A histidine on one of the target's helices sits amid the binding site, met from several sides by a nanobody's framework and loops. The target is a DUF2285 domain-containing protein from Alphaproteobacteria, possibly just one domain of it. Every structure and binding outcome here is computed, and nothing has been measured.

Target sequence: MTDYDRQHLKLYARLLDAEADDAPLADIVKILFGIDADAEPERAHKLHAGHLGRAHWMAENGYRNLIAG

Starting nanobody: QVQLQESGGGLVQAGGSLRLSCAASGRTDGTVAMGWFRQAPGKEREFVATIILRNGRTYYTDSVKGRFTISRDNAKNTVYLQMNSLKPDDTAVYYCAAMPLLLDADDEDGGDQYWGQGTQVTVSS

Backbone model:
Amino acid sequence: MTDYDRQHLKLYARLLDAEADDAPLADIVKILFGIDADAEPERAHKLHAGHLGRAHWMAENGYRNLIAG
Amino acid sequence: QVQLQESGGGLVQAGGSLRLSCAASGRTDGTVAMGWFRQAPGKEREFVATIILRNGRTYYTDSVKGRFTISRDNAKNTVYLQMNSLKPDDTAVYYCAAMPLLLDADDEDGGDQYWGQGTQVTVSS
């Protein structure tokens, strides 16, 4: 776990919650990253997929209780 | 380190169907998502669909919901885009993209994605 991860634990938790809630991608990236998915579609995908992938990795590699709260 | 090869593009009549394939090779371990983008002439590249590889969760742009389906074959490191009820507005070069795991997560832009060369889809009326 990196220092970046420690500073973004709530972001990871919110991404996992949004995934579980079936939220649309455009809403997720607007709320959590402040970007318009229509204006910046490549950046929206990178930010969402990259951070969600990191959140899943952390949840499956012993850090689940850090991102559950 | 990841190479992506698209296939399945072509010319099709409006209302028809096509299935695009994207085969990933090289260092594919750690890839967290694969997806499709498209670029029509004179327009910027836009998001079409993505699949999160760990759990199969899918996301679509609104204009393709209910018509396009993204899926994967884990055994072959391949993702597919089934495109039904095609419209002339779907005409574009379709690009496959792969997002690696962010191991060095100091980049708020999410790091670099890997891209294929693209496959042309042309829908005639």

Numbering runs sequentially along each chain, without an antibody scheme. Edits are always in the binder, and each variant is compared with the parent, the best design up to that point. The central histidine is the target's His45.

Swapped into the parent, T50L+N55Y+R57N is predicted to impair binding severely. The parent's Thr50 hydrogen-bonds to target His45, its Asn55 to target Glu19 and His56, and its Arg57 forms a salt bridge with target Asp22. The variant has no reliable placement, so the loss cannot be traced to any one of these CDR2 edits.

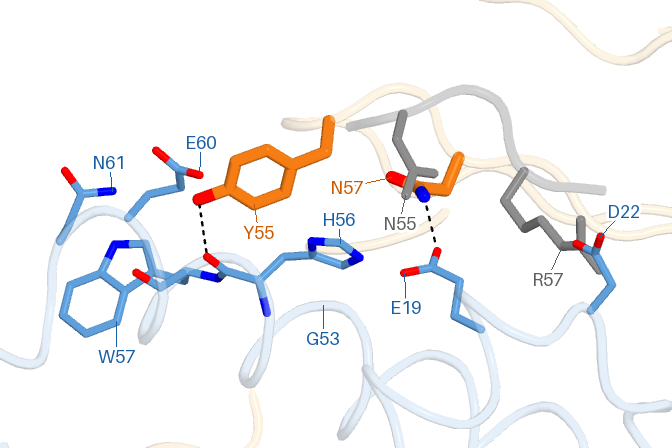
N55Y and R57N near target Glu19, Asp22 and His56, with old side chains gray, new ones orange and target residues blue. In every panel, a dashed line is a polar contact in that particular model; the text follows the consensus of the predictions, so the two can differ.

For I52T, the prediction is that binding worsens. The binder's Ile52 rests against target Leu52, whereas threonine only grazes that residue and Glu19. A smaller, more polar side chain probably covers the leucine less well. A salt bridge from binder Asp109 to target Arg43 also disappears.

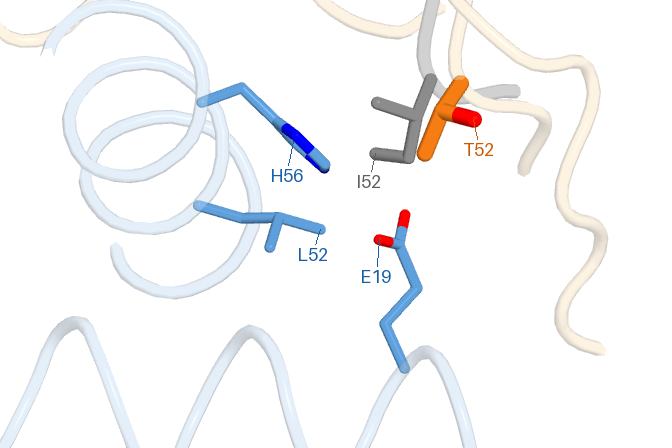
I52T beside target Glu19, Leu52 and His56.

Carrying T50F+L101W+L103A, the binder is predicted to be much impaired. The edits remove the hydroxyl that bonds to target His45, enlarge a CDR3 leucine lying against target Arg54 and Trp57, and trim a marginal contact. Crowding is plausible, but the modelled position is too uncertain to show it.

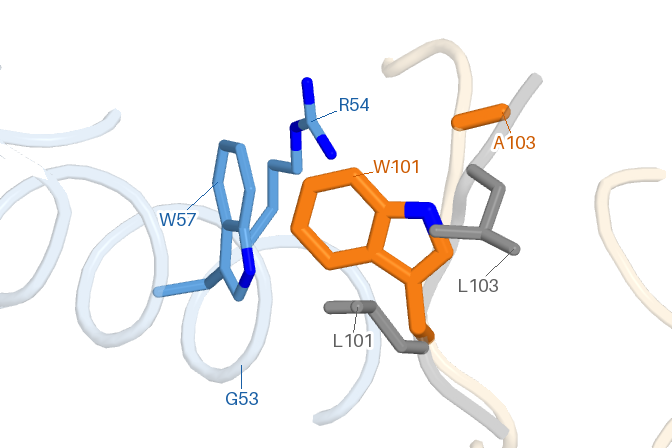
L101W and L103A, overlaid on the parent's pose, near target Gly53, Arg54 and Trp57.

R54P+Y59L+D109S sharply weakens predicted binding. In the parent, Arg54 and Asp109 pair with target Glu60 and Arg43 respectively, and Tyr59 lies against target Leu25 and His48. Both charges and the ring are removed, and proline may distort CDR2. No dependable complex emerges to tell these effects apart.

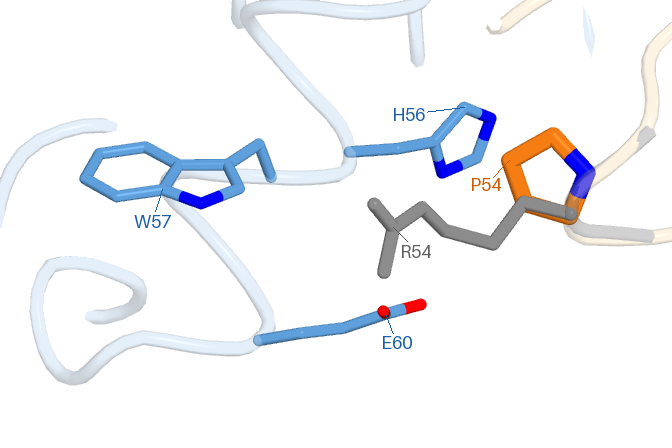
R54P, overlaid on the parent's pose, near target His56, Trp57 and Glu60.

With N55G+M99Q+L101Y, computed binding declines. Glycine gives up the binder's hydrogen bonds to target Glu19 and His56. Glutamine keeps target Ala49 and Gly50 but loses Lys46, while tyrosine keeps target Trp57 but loses Arg54. Any of these losses could contribute.

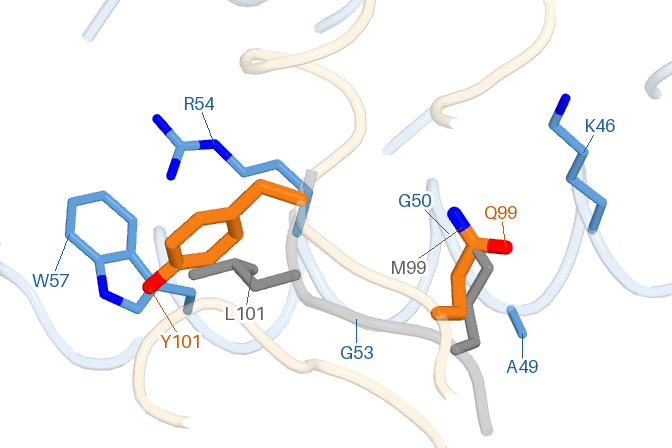
M99Q and L101Y among target Lys46, Ala49, Gly50, Arg54 and Trp57.

Carrying L101K alone, the binder is expected to bind far less well. The parent's leucine touches target Arg54 and Trp57, so lysine would bring a positive charge near another. Repulsion is a reasonable guess, though the variant cannot be placed with any certainty.

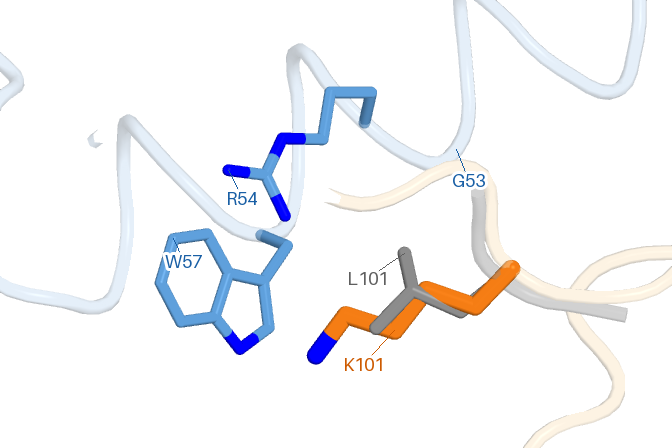
L101K, overlaid on the parent's pose, near target Arg54 and Trp57.

Introduced into the parent, R57K boosts predicted binding. Lysine preserves the contact with target Glu19 and the salt bridge to target Asp22, and adds a hydrogen bond to the Glu19 backbone. Its compact charged tip seems to suit this acidic patch, although binder Asn55 loses its bond to target His56. This variant becomes the parent.

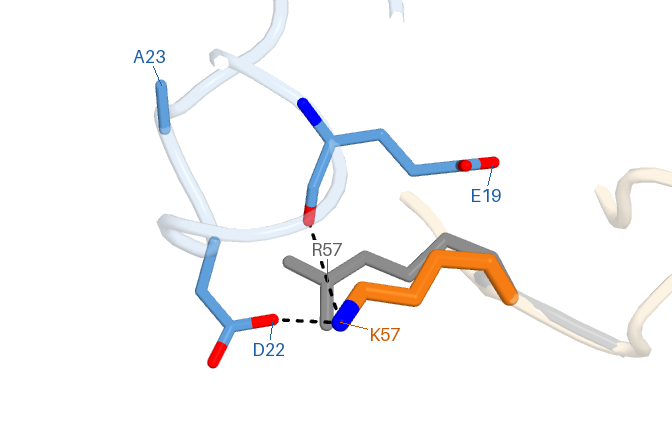
R57K beside target Glu19, Asp22 and Ala23.

The forecast for I52S+N55H+Y59H is that binding worsens greatly. Serine leaves target Leu52, His55 trades the bond to target Glu19 for contact with target His56, and His59 retains target Leu25 but not His48. Binder Thr50 also loses its bond to target His45. New contacts with target Lys46 and Ala49 apparently do not compensate.

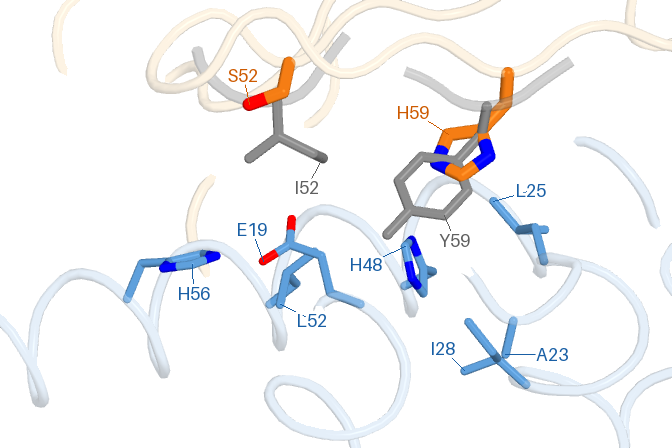
Y59H and I52S near target Leu25, His48 and Leu52.

Carrying I52T, now alongside Lys57, the binder is impaired in predicted binding. Threonine again only brushes target Leu52. Despite some gains elsewhere, binder Thr50 separates from target His45 and binder Phe47 from target Leu25, suggesting that isoleucine helps seat its neighbors.

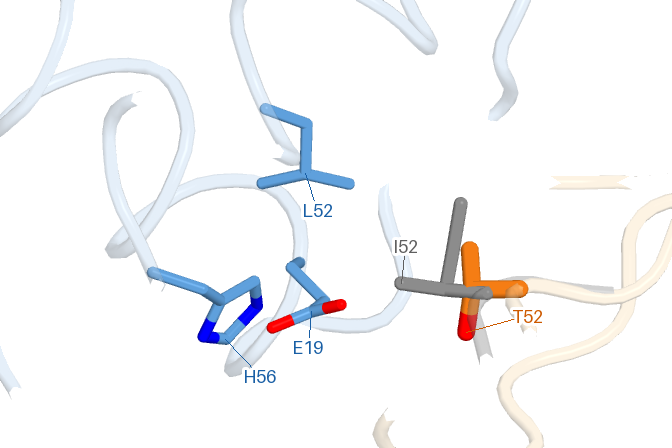
I52T with target Glu19, Leu52 and His56.

I52S by itself lowers predicted binding. Serine makes no lasting target contact, and other interactions shift: binder Glu108 gains a salt bridge to target Arg43, while binder Gln113 loses its bond to target His45. Together with the threonine results, this suggests that target Leu52 needs a substantial nonpolar partner.

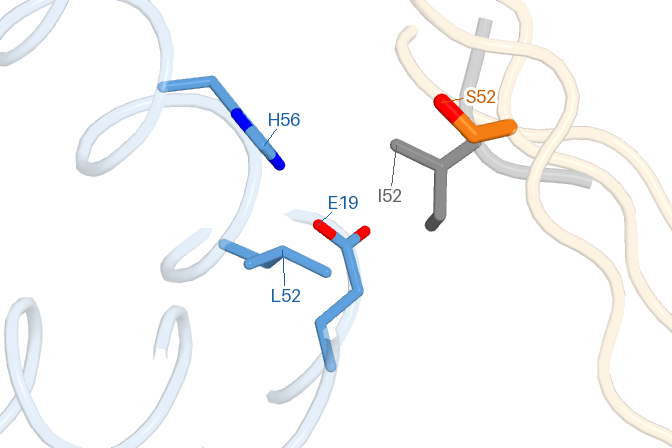
I52S with target Glu19, Leu52 and His56.

For Y59W, computed binding holds about level. Tryptophan keeps tyrosine's contacts with target Leu25 and His48, reaches target Glu19 and hydrogen-bonds to the target's Ala23 backbone. Binder Phe47 meanwhile loses target His45, which may offset the gains. The parent keeps tyrosine.

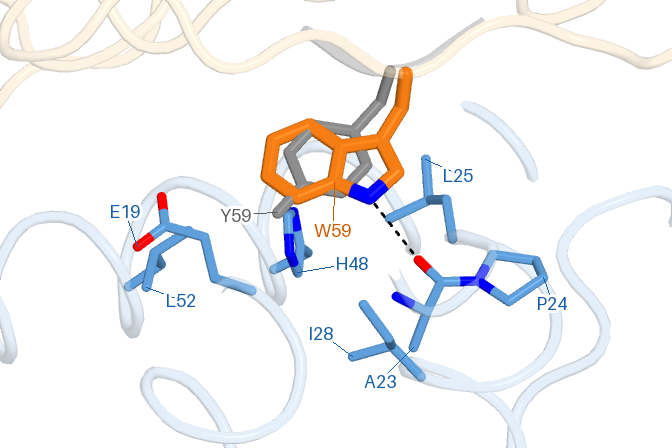
Y59W among target Glu19, Ala23, Leu25 and His48.

Carrying M99V, the binder is predicted to bind better. Methionine touches target Lys46, Ala49 and Gly50, while valine touches only Ala49, so the contacts do not explain the gain. A short, branched side chain may be easier to accommodate against this helix. Val99 is carried forward.

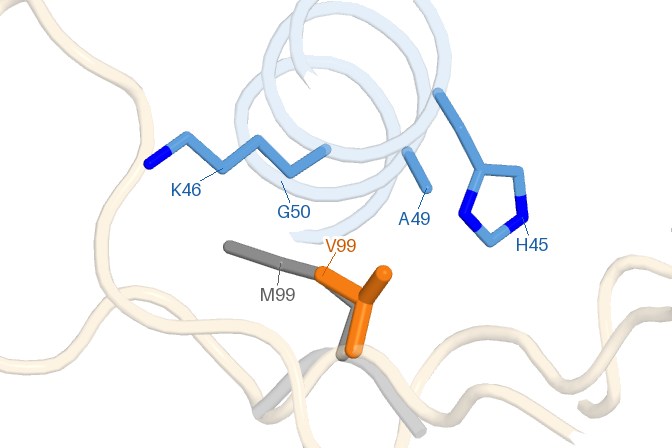
M99V facing target His45, Lys46, Ala49 and Gly50.

Placed in this parent, Q113D greatly impairs predicted binding. The binder's Gln113 hydrogen-bonds to target His45 and the backbone of target Glu42, and leans against target Lys46. Aspartate retains only the lysine contact, probably because it is shorter and lacks the amide's ability to donate hydrogen bonds.

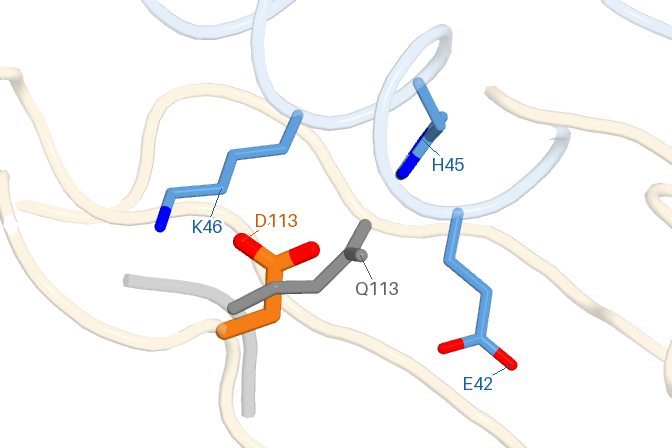
Q113D near target Glu42, His45 and Lys46.

With R54Y+V99M+Q113E, modelled binding falls steeply. Tyrosine still lies against target His56 and Glu60 but cannot form the salt bridge, and methionine undoes the earlier gain at position 99 in sequence terms. Glu113 pairs with target Lys46, yet forfeits glutamine's hydrogen bonds and brings a like charge near target Glu42. All are plausible contributors.

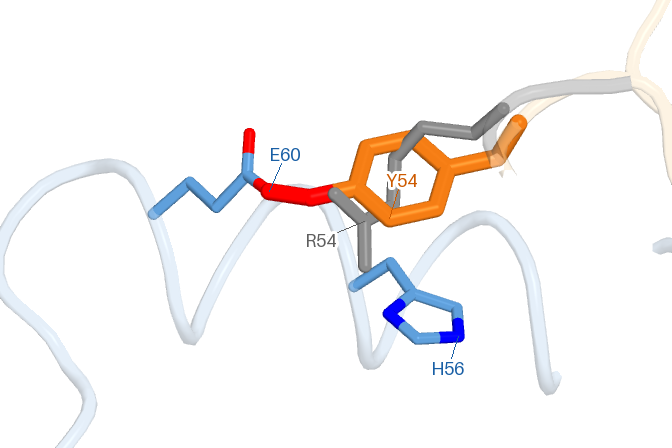
R54Y beside target His56 and Glu60.

Carrying T50I, the binder is far weaker in prediction. Isoleucine loses both the hydrogen bond and the close fit to target His45, merely skimming target Ala49. Binder Gln113 also lets go of the target's Glu42 backbone. This single edit suggests that the histidine needs a small, polar neighbor here.

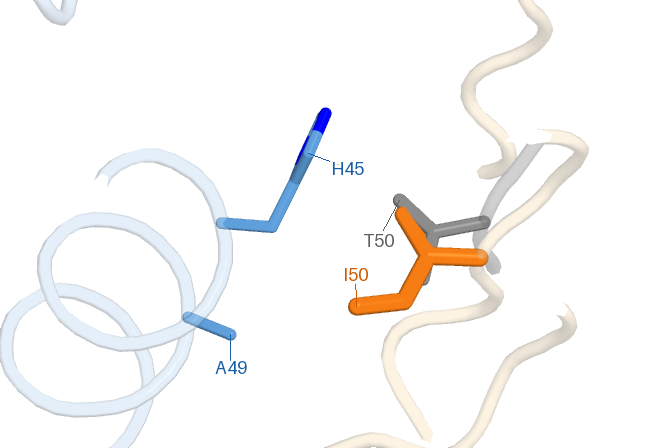
T50I near target His45 and Ala49.

A105D+G110I+Q113L causes a large predicted loss of binding. Asp105 gives up alanine's contact with target Tyr4, while Ile110 settles against target Lys46, Gly50 and His51. Leu113 touches target His45 but cannot hydrogen-bond, and binder Thr50 loses its bond to that histidine too. Added nonpolar contact seems a poor substitute for these bonds.

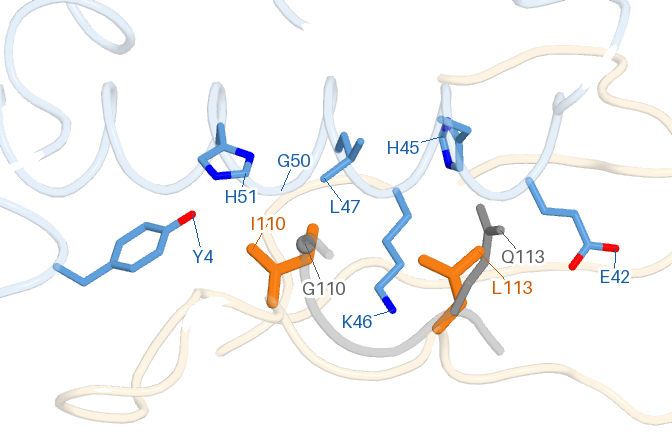
G110I and Q113L near target Glu42, His45, Lys46, Gly50 and His51.

For D107H, predicted binding is essentially unchanged. Aspartate and histidine both make only glancing contact with target Tyr4 and His51, so the position appears peripheral. The edit is not kept.

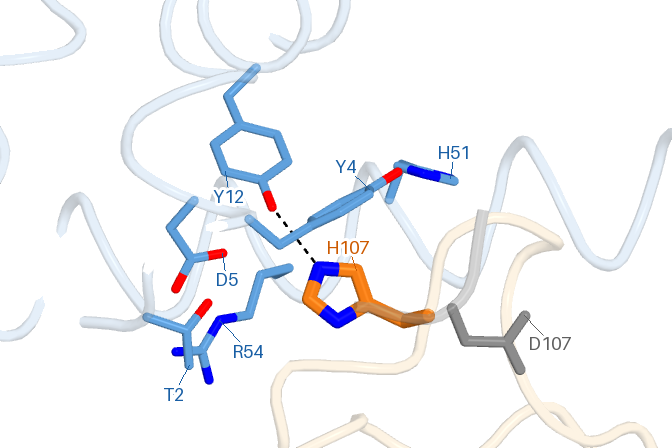
D107H near target Tyr4 and His51.

Carrying L101D+A105W+D107E, the binder improves in predicted binding. Trp105 leaves target Tyr4 and spreads across target Lys46, Leu47, Gly50 and His51, where the glycine presumably leaves room for a broad ring. Asp101 abandons target Trp57 and just grazes target Arg54, and Glu107 has no stable partner. Binder Leu102 and Leu103 gain contacts with target Tyr4 and Arg54 respectively, suggesting a rearranged CDR3. No edit can be credited alone, and all pass into the parent.

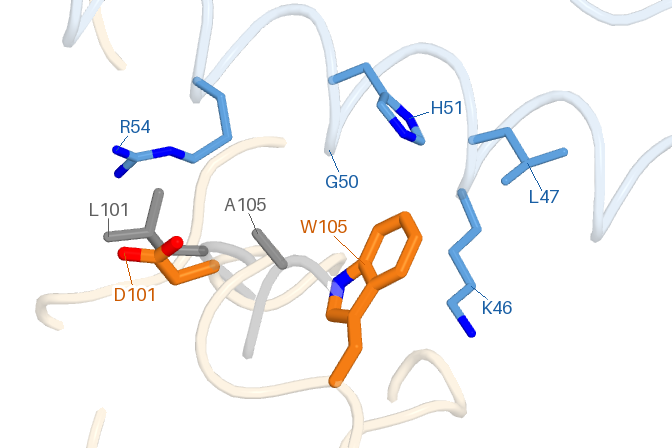
A105W and L101D near target Lys46, Leu47, Gly50, His51 and Arg54, with the old binder overlaid on the new pose.

Swapped into the parent, R54Y+V99I+L102F is expected to impair binding heavily. Tyr54 replaces the salt bridge to target Glu60 with a hydrogen bond, and Ile99 keeps valine's contacts. Phe102 holds target Tyr4 and Arg54 but loses Gly50 and His51, while binder Trp105 slips off target Leu47. The lost charge or a poorer CDR3 fit could be responsible.

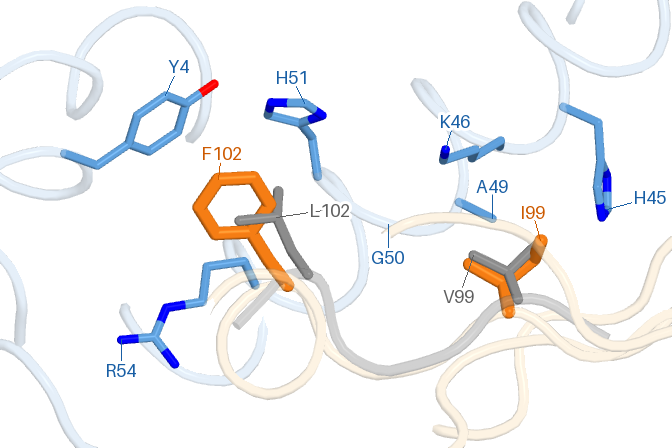
L102F and V99I near target Tyr4, Ala49, Gly50, His51 and Arg54.

The best design overall carries R57K+M99V+L101D+A105W+D107E. It is predicted to bind far better than the starting nanobody, and its interface is modelled with confidence.

Final nanobody: QVQLQESGGGLVQAGGSLRLSCAASGRTDGTVAMGWFRQAPGKEREFVATIILRNGKTYYTDSVKGRFTISRDNAKNTVYLQMNSLKPDDTAVYYCAAVPDLLDWDEEDGGDQYWGQGTQVTVSS

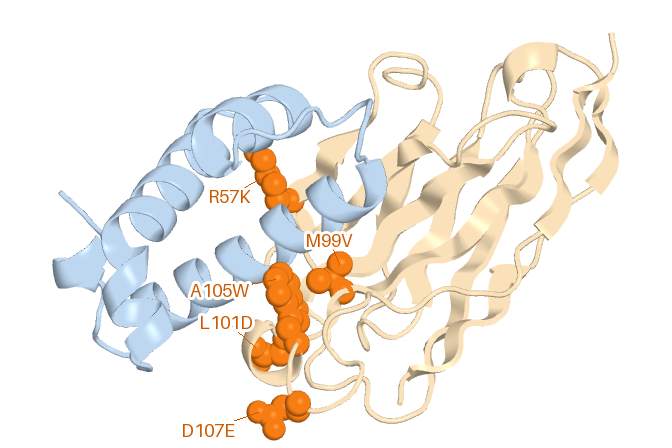
The final complex, with the target pale blue, the binder pale orange and side chains that differ from the start as orange spheres.

The predictions favor a binder that surrounds target His45 with hydrogen-bonding partners, a small hydroxyl at position 50 and a neutral amide at 113, backed by framework Phe37 and Phe47. In CDR2 they favor isoleucine at 52 against target Leu52, tyrosine or tryptophan at 59 against target Leu25 and His48, and lysine at 57 for target Glu19 and Asp22. Binder Arg54, paired with target Glu60, and Asn55, bonded to target Glu19, look worth keeping, though neither was changed alone.

In CDR3, the predictions prefer valine to methionine at 99. They also support Trp105 and Leu102 over the target's Gly50 and His51, but only as part of a combined change in the loop. The choices to avoid are bulky nonpolar residues at 50, small polar ones at 52, lysine at 101, and side chains at 113 that cannot reproduce glutamine's hydrogen bonds.